# Changing a minibinder for a DUF386 protein, step by step

The surface this binder covered was a patch of strands and loops on a DUF386 family protein from Bacteroidota. Isoleucine, proline and valine gave it some nonpolar character, while acidic side chains and lysines lay around them.

Target sequence (possibly one domain of the protein): MKSTILQIALFSAAALFAGCSGNNDPSAWSGQKLDRWFEKGEWLNGLKAVPDQSVSRKTFAVSYFRNKDRWDKAFVYLKNISPDDLEPGRHDIDGDNLYASVSEYISKDPEEAQYEAHRKYIDIQYVLSGKELIGLAPASELDELLEEYDPEKDIEFMTVRNPAMLNAVPGRLFFFFPGELHCPGLKDGENSPVKKVVIKVKVD

Starting binder, a helical miniprotein of 73 residues: MTYEEERENLKPSEMLAFLARLKKKEGDMTGLEKRLFRQFEDIVYNDPEGRHSVPFYQMYKYFKERFFPGESQ

This is the structural model for those sequences.
């Protein structure tokens, strides 16, 4: 009797808490709680992928819970694609709020490197076949603005100081948030064929 | 010759001749290489502006080394 009543009350409180899990505010989490949540990987929605060490866990967690439905749709999309059957081009998942851009190319030489940044969309970059390097630098390492922000294309171009070079291989997730300076598509060793999906996740 | 000079000096007749040789290698291509080959072929036939692009030049260099190694130009 007492256990059943307490269970009903805890269920009601747990249901409210569980119903508010999408409103969780990771900005107040301890580093330990953040790492446990991230490493548990429930946010992957069953996608068998590995987040790169470059992923900013706090920035991602805050964004994830702010737009949980949108992020969940992105990971489910990635889980359900067949790499060999996915055609190049734009594929809407939720109109302009969430879309995939699929491309096939030969990785480029360093001489063609262009660092870019976005303001309206987050990049999820996910190589399906082949490999590439992605250069990454924080906004503080901006060297020279080469092309001013184009609001129609949501892009600006620059040079950067001291970039980190990230190894993009199939099954590895990269997130690039607005203001993060990144240069994808660079050759890793020899120029080689790459098939990649980039999911654009609209920020608010 | 600089990278940019090599890219801009690709002549239509040379690309048509290269394409004819490359077509004979299609049976040795992976699925992704075949898709890239179709892009390359379409640019050669139908897109003279695209022939000067970085993506086109990267495909040309890749296919040349992949299927005709040691034939430097």
């Amino acid at each position: 009797m007492k256990s059943t009543i307490l269970q009903i009350a805890l269920f009601s409180a747990a249901a409210l808490f569980a119903g508010c899990s999408g409103n969780n505010d990771p900005s107040a989490w301890s580093g330990q709680k953040l790492d446990r949540w991230f490493e548990k990987g429930e946010w992957l929605n069953g996608l068998k992928a590995v987040p790169d060490q470059s992923v900013s866990r706090k920035t991602f967690a805050v964004s994830y819970f702010r737009n949980k439905d949108r992020w969940d749709k992105a990971f489910v999309y990635l889980k359900n694609i067949s790499p060999d059957d996915l055609e190049p081009g734009r594929h809407d998942i939720d109109g302009d709020n969430l879309y995939a851009s699929v491309s096939e190319y030969i990785s480029k030489d360093p001489e063609e490197a262009q660092y870019e940044a976005h303001r309206k969309y987050i990049d999820i970059q996910y190589v399906l076949s082949g490999k590439e390097l992605i250069g990454l630098a924080p906004a503080s390492e901006l060297d020279e603005l080469l092309e001013e922000y184009d609001p129609e294309k949501d892009i600006e171009f620059m040079t950067v100081r001291n970039p980190a070079m990230l190894n993009a291989v199939p099954g590895r997730l990269f997130f690039f948030f607005p203001g993060e300076l990144h240069c994808p598509g660079l050759k890793d060793g020899e120029n080689s064929p790459v098939k990649k999906v980039v999911i654009k996740v609209k920020v608010d | 010759m600089t990278y940019e000079e090599e890219r801009e000096n690709l002549k239509p007749s040379e690309m048509l001749a290269f394409l004819a040789r490359l077509k004979k290698k299609e049976g040795d291509m992976t699925g992704l290489e075949k898709r890239l080959f179709r892009q390359f072929e379409d640019i050669v036939y139908n897109d003279p502006e695209g022939r000067h692009s970085v993506p086109f030049y990267q495909m040309y260099k890749y296919f040349k080394e992949r299927f005709f190694p040691g034939e430097s130009q």

The binder's helix 3 lay along the target's strand residues E104 to I106 and P193 to K195. Helix 5 also met I106 and reached the loops bearing D109, E112 and N191, while helix 1 touched E112.

Structures and binding effects alike were computed, and none was measured. Each step made changes to the template, the best binder up to that point, and was compared with it.

## Step 1: L32F+Q39A+V54Y

L32F+Q39A+V54Y gave a large predicted loss. In the binder's helix 3, L32 had rested against the target's E104, P193, V194 and K195, and Q39 had grazed E104. V54 in helix 5 had touched the target's E112. The variant could not be placed reliably on the target. The new rings may have crowded the interface, but no single change could be blamed.

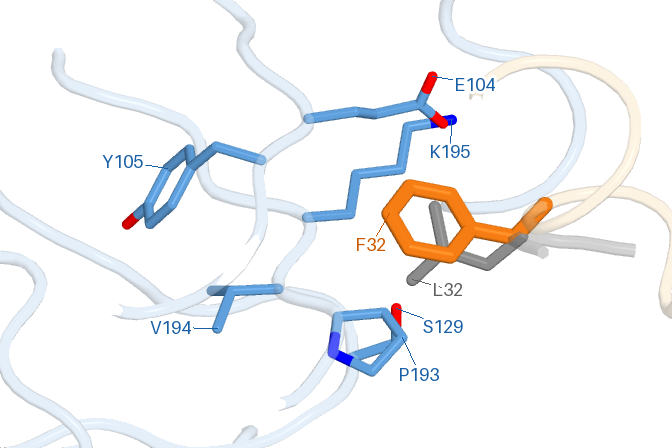
L32F near the target's E104, P193, V194 and K195, with the old side chain gray, the new one orange and target residues blue. These views use one predicted model apiece and draw its polar contacts as dashes; the text follows the consensus of the predictions, so the two can differ.

## Step 2: A20E

A20E came out ahead in the prediction and became the template. Neither alanine nor glutamate at this helix 2 position made steady contact with the target, so the contacts did not explain the gain.

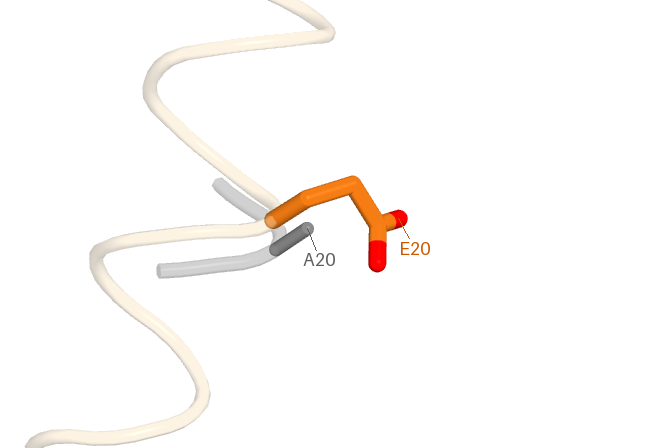
A20E, with no target residue close enough to draw.

## Step 3: Y62M

Y62M fell far behind in the prediction. The helix 5 tyrosine had lain against the target's I106, S192 and P193. Methionine kept these neighbors and added N191, but the binder's R35 lost its salt bridge to the target's E87, among other shifts. A flexible chain may have supported this site less well than a flat, rigid ring.

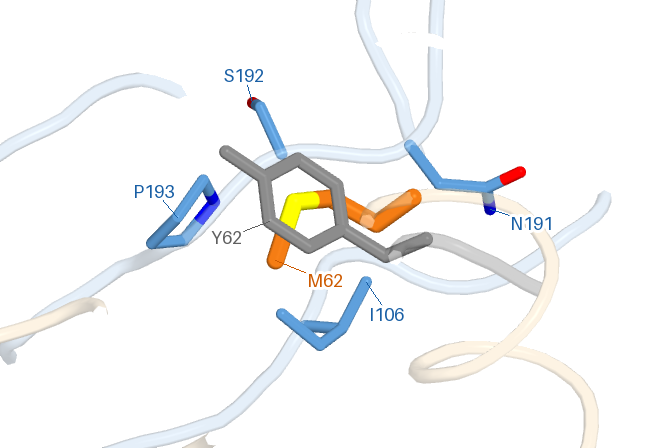
Y62M beside the target's I106, N191, S192 and P193.

## Step 4: K61Y

K61Y left predicted binding about level, and the template stayed. The helix 5 lysine had formed a salt bridge with the target's D109, whereas tyrosine found no steady partner. The binder's Q58 also lost its hydrogen bonds to the target's D109 and N191. These polar links were apparently dispensable, perhaps because water competed for them.

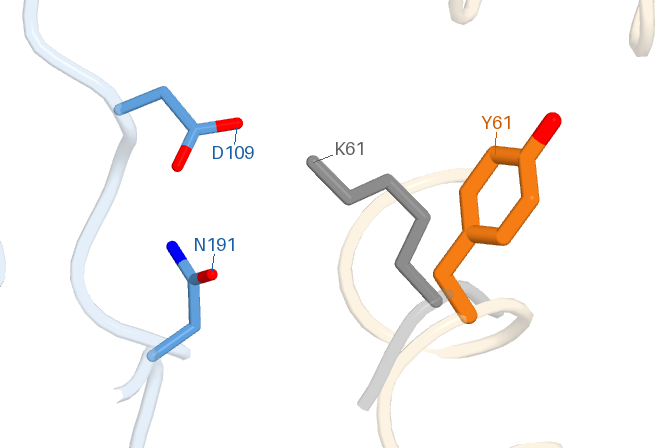
K61Y near the target's D109 and N191.

## Step 5: L36F

L36F brought a predicted loss. Both side chains nestled from helix 3 against the target's E104, Y105, I106 and P193. Contacts came and went elsewhere, with the binder's L32 leaving the target's V194. The bulkier ring may have nudged the helix out of its snug fit.

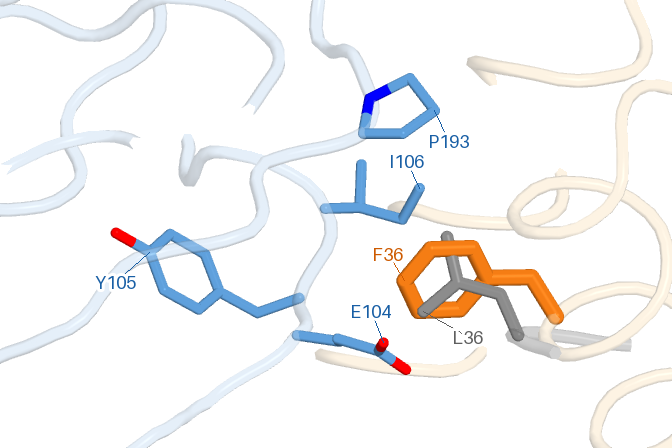
L36F against the target's E104, Y105, I106 and P193.

## Step 6: Y3H+L36F+Q58H

The prediction put Y3H+L36F+Q58H far behind. In the template, Y3 of helix 1 had hydrogen-bonded to the target's D109 and leaned on E111 and E112, but H3 held no steady contact. F36 kept leucine's neighbors. In helix 5, H58 traded hydrogen bonds with the target's D109 and N191 for one with E112. Since L36F alone had cost less, one or both histidines probably added to the loss.

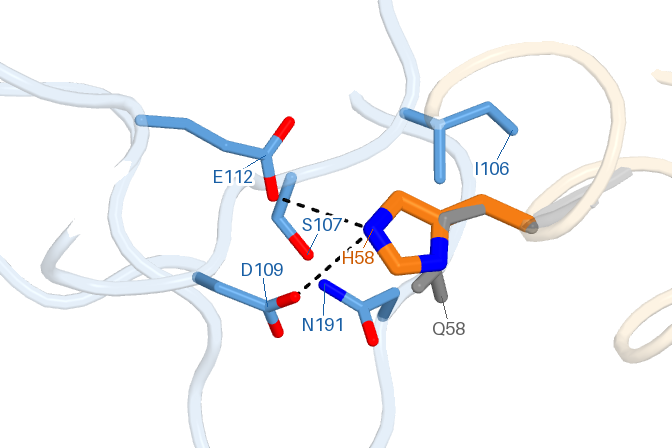
Q58H near the target's I106, D109, E112 and N191, with the old binder overlaid on the new pose.

## Step 7: R35Q+Q58R+M59A

R35Q+Q58R+M59A came out behind in the prediction. In helix 3, glutamine replaced R35's salt bridges to the target's E87 and E104 with a hydrogen bond to E104. In helix 5, R58 paired with the target's E112 and bonded to the backbone of I106 and S107, while A59 only brushed I106, which methionine had pressed against. The new links evidently did not offset what was given up.

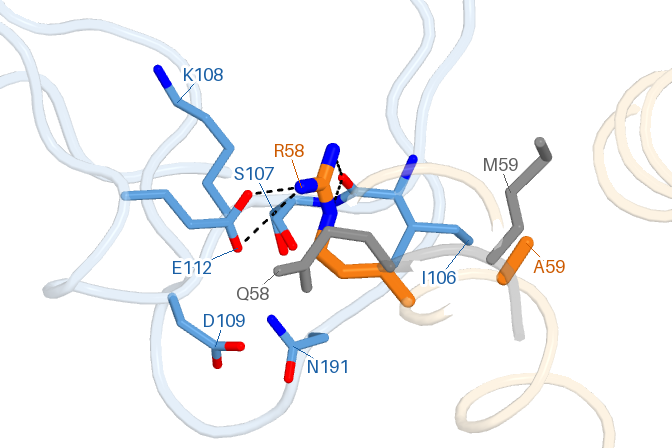
Q58R and M59A near the target's I106, S107, D109 and E112.

## Step 8: L36H

With L36H, the predicted loss was large. Leucine had sat among the target's E104, Y105, I106 and P193, and histidine yielded no dependable binding pose. Together with L36F, this suggested that rings fitted poorly here, and a polar ring worse still.

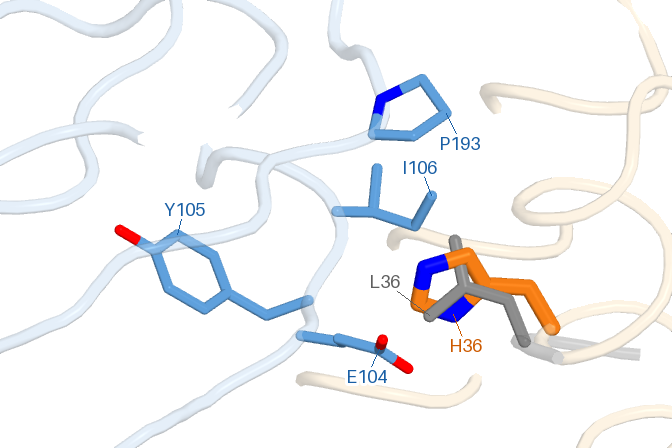
L36H by the target's E104, Y105, I106 and P193.

## Step 9: R38K

R38K made no real predicted difference and was not kept. The swap preserved a positive charge on helix 3, and neither side chain engaged the target steadily.

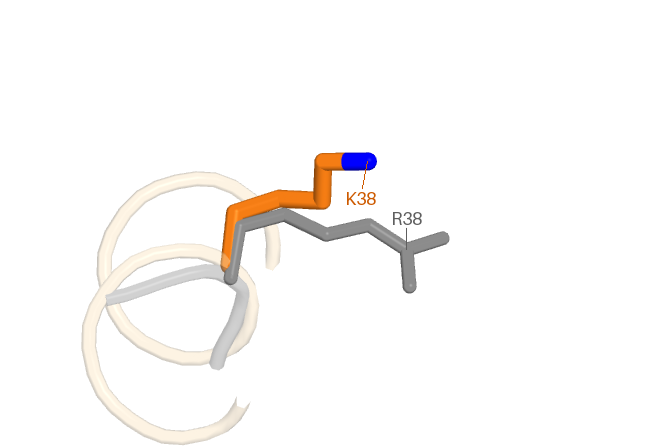
R38K, with no target residue near enough to show.

## Step 10: L32A

L32A finished roughly even in the prediction, leaving the template in place. Leucine had touched the target's E104, P193 and V194, while alanine merely skimmed P193. The binder's R35 also lost its bridge to the target's E87. Despite its many neighbors, L32 seemed to contribute little.

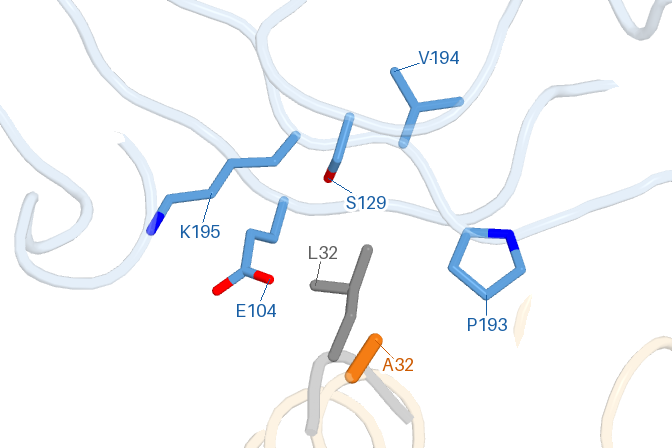
L32A near the target's E104, P193 and V194.

## Step 11: Y62L

A large predicted loss followed Y62L. Without the tyrosine against the target's I106, S192 and P193, the modelled complex became uncertain. Leucine and methionine had both fared badly, so a nonpolar side chain alone was apparently not enough.

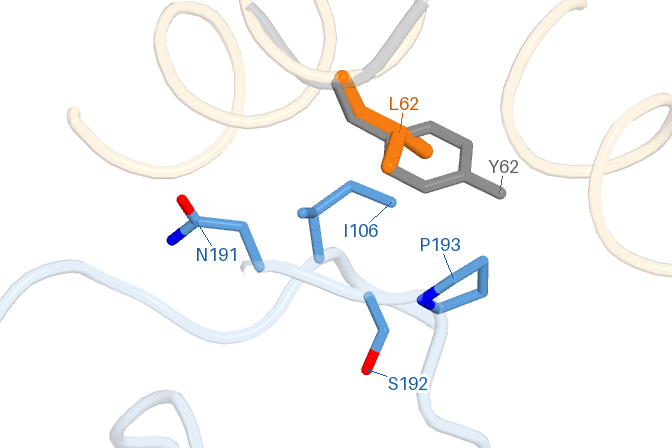
Y62L next to the target's I106, N191, S192 and P193.

## Step 12: R35M

R35M landed far behind in the prediction. Methionine still lay against the target's E104 but could not form arginine's salt bridges with E104 and E87. L32A had shed the E87 bridge at no clear cost, so the polar link to E104 probably mattered more. The glutamine in step 7 had kept such a link and lost less, though alongside other changes.

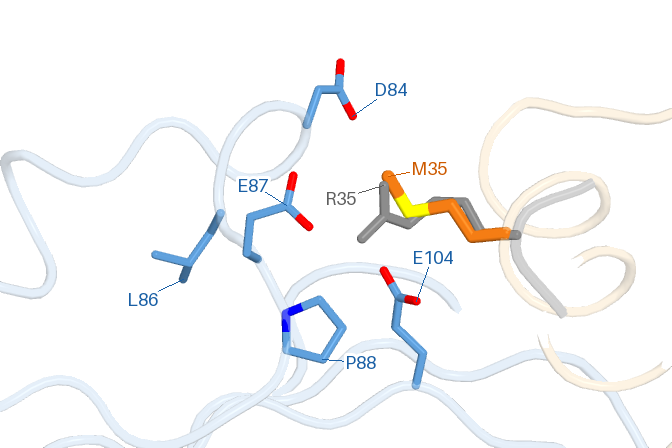
R35M near the target's E87, P88 and E104.

## Step 13: L36R+Q58L+Y62F

L36R+Q58L+Y62F produced a large predicted loss. All three original side chains had touched the target's I106, and the variant had no trustworthy placement. A charge at position 36 was a plausible cause, given L36H, but the changes could not be separated.

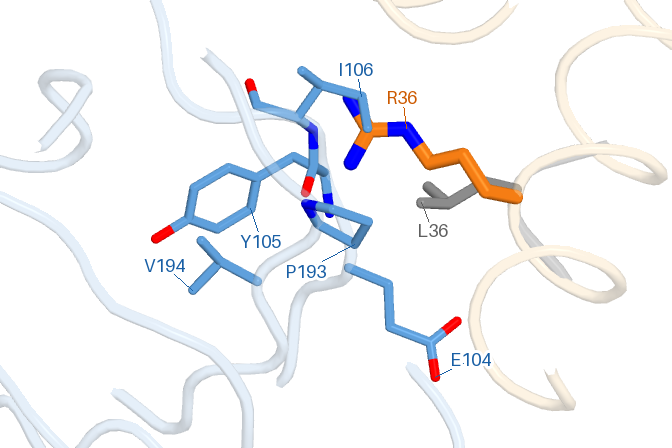
L36R near the target's E104, Y105, I106 and P193, with the variant overlaid on the template's pose.

## Step 14: Q58M

Q58M delivered a predicted gain and joined A20E in the template. Glutamine had touched the target's I106 and K108 and hydrogen-bonded to D109 and N191. Methionine gave up those bonds and settled against I106, K108 and D109. Covering the isoleucine and the lysine's hydrocarbon stem with a nonpolar chain may have been worth more than the hydrogen bonds.

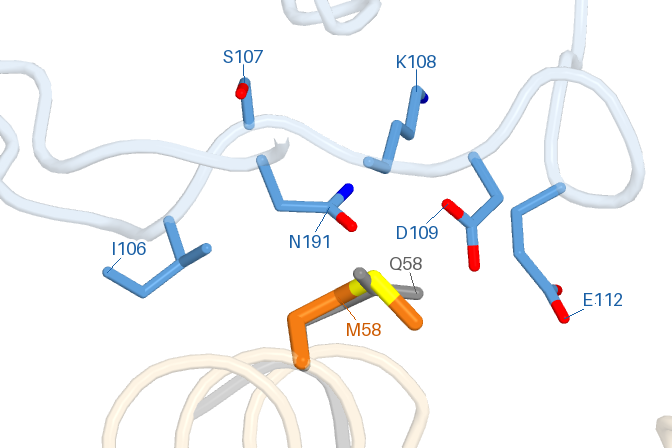
Q58M beside the target's I106, K108, D109 and N191.

## Step 15: E4R+D28K+E65K

E4R+D28K+E65K came out ahead in the prediction, and all three changes entered the template. Positions 4 and 28, in helices 1 and 2, had no steady target contact before or after. In helix 5, K65 formed a salt bridge with the target's E190, where glutamate had found no partner. That bridge may have helped, as may the overall shift toward positive charge near an acidic patch, but no change was tested alone.

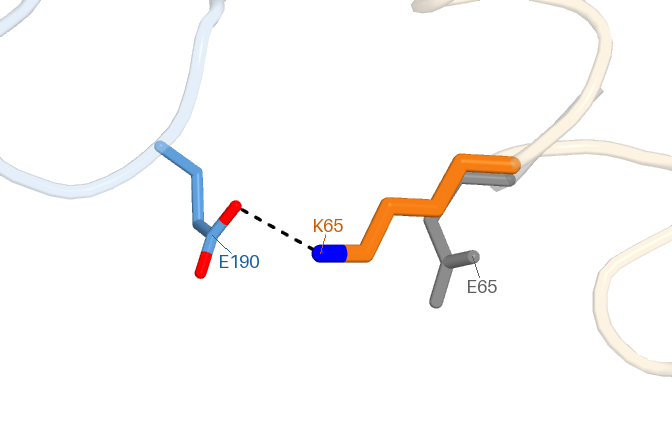
E65K and the target's E190.

## Step 16: M58Y+Y62F+K65E

M58Y+Y62F+K65E ended in a predicted loss. Y58 kept methionine's neighbors, reached the target's E112 and N191, and hydrogen-bonded to D109. F62 retained tyrosine's contacts, but E65 lost the bridge to the target's E190. The binder's R7 also lost a salt bridge with the target's E112. The extra contacts at 58 did not rescue the combination, and no single cause was isolated.

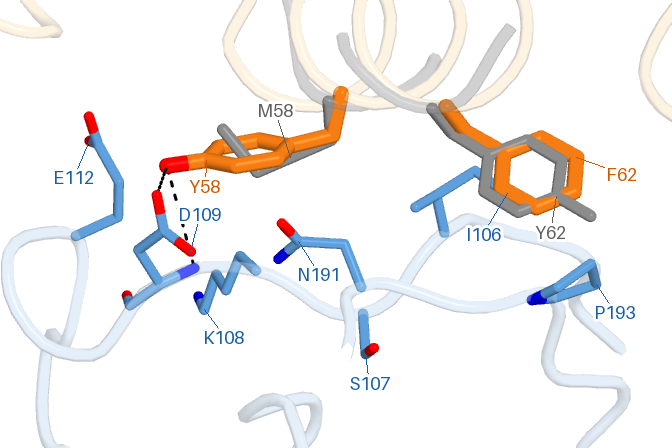
M58Y and Y62F near the target's I106, D109, E112, N191 and P193.

## What this target wants from a binder

The best design was the template from step 15, carrying E4R+A20E+D28K+Q58M+E65K. It came out far ahead of the start in the prediction, with a confidently modelled interface.

Final binder: MTYREERENLKPSEMLAFLERLKKKEGKMTGLEKRLFRQFEDIVYNDPEGRHSVPFYMMYKYFKKRFFPGESQ

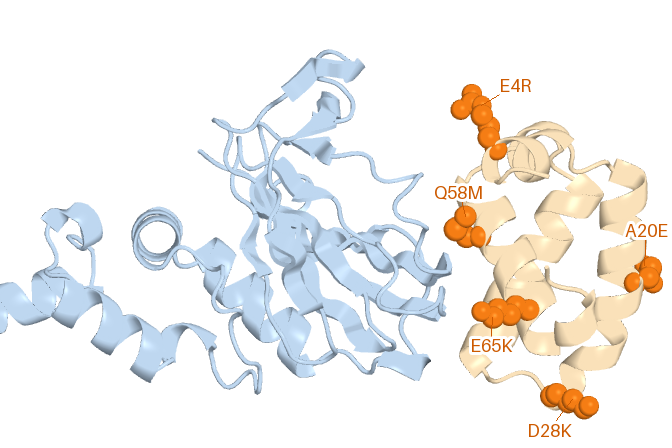
The final complex, with the target pale blue, the binder pale orange and side chains that differ from the start as orange spheres.

The predictions favored a close-fitting core over the target's I106 and P193, with leucine at binder position 36, tyrosine at 62 and methionine at 58. Around it, they favored arginine at 35, facing the target's E104 and E87. They also favored E20, for unclear reasons, and R4, K28 and K65 as a group, with K65 reaching the target's E190.

The binder's Y3, V54 and M59 touched the target too, but were never changed alone. L32, R38 and K61 each tolerated the one replacement tested on its own.

The predictions argued against rings at 36, whether polar or not, against aliphatic replacements for Y62, and against a nonpolar side chain at 35.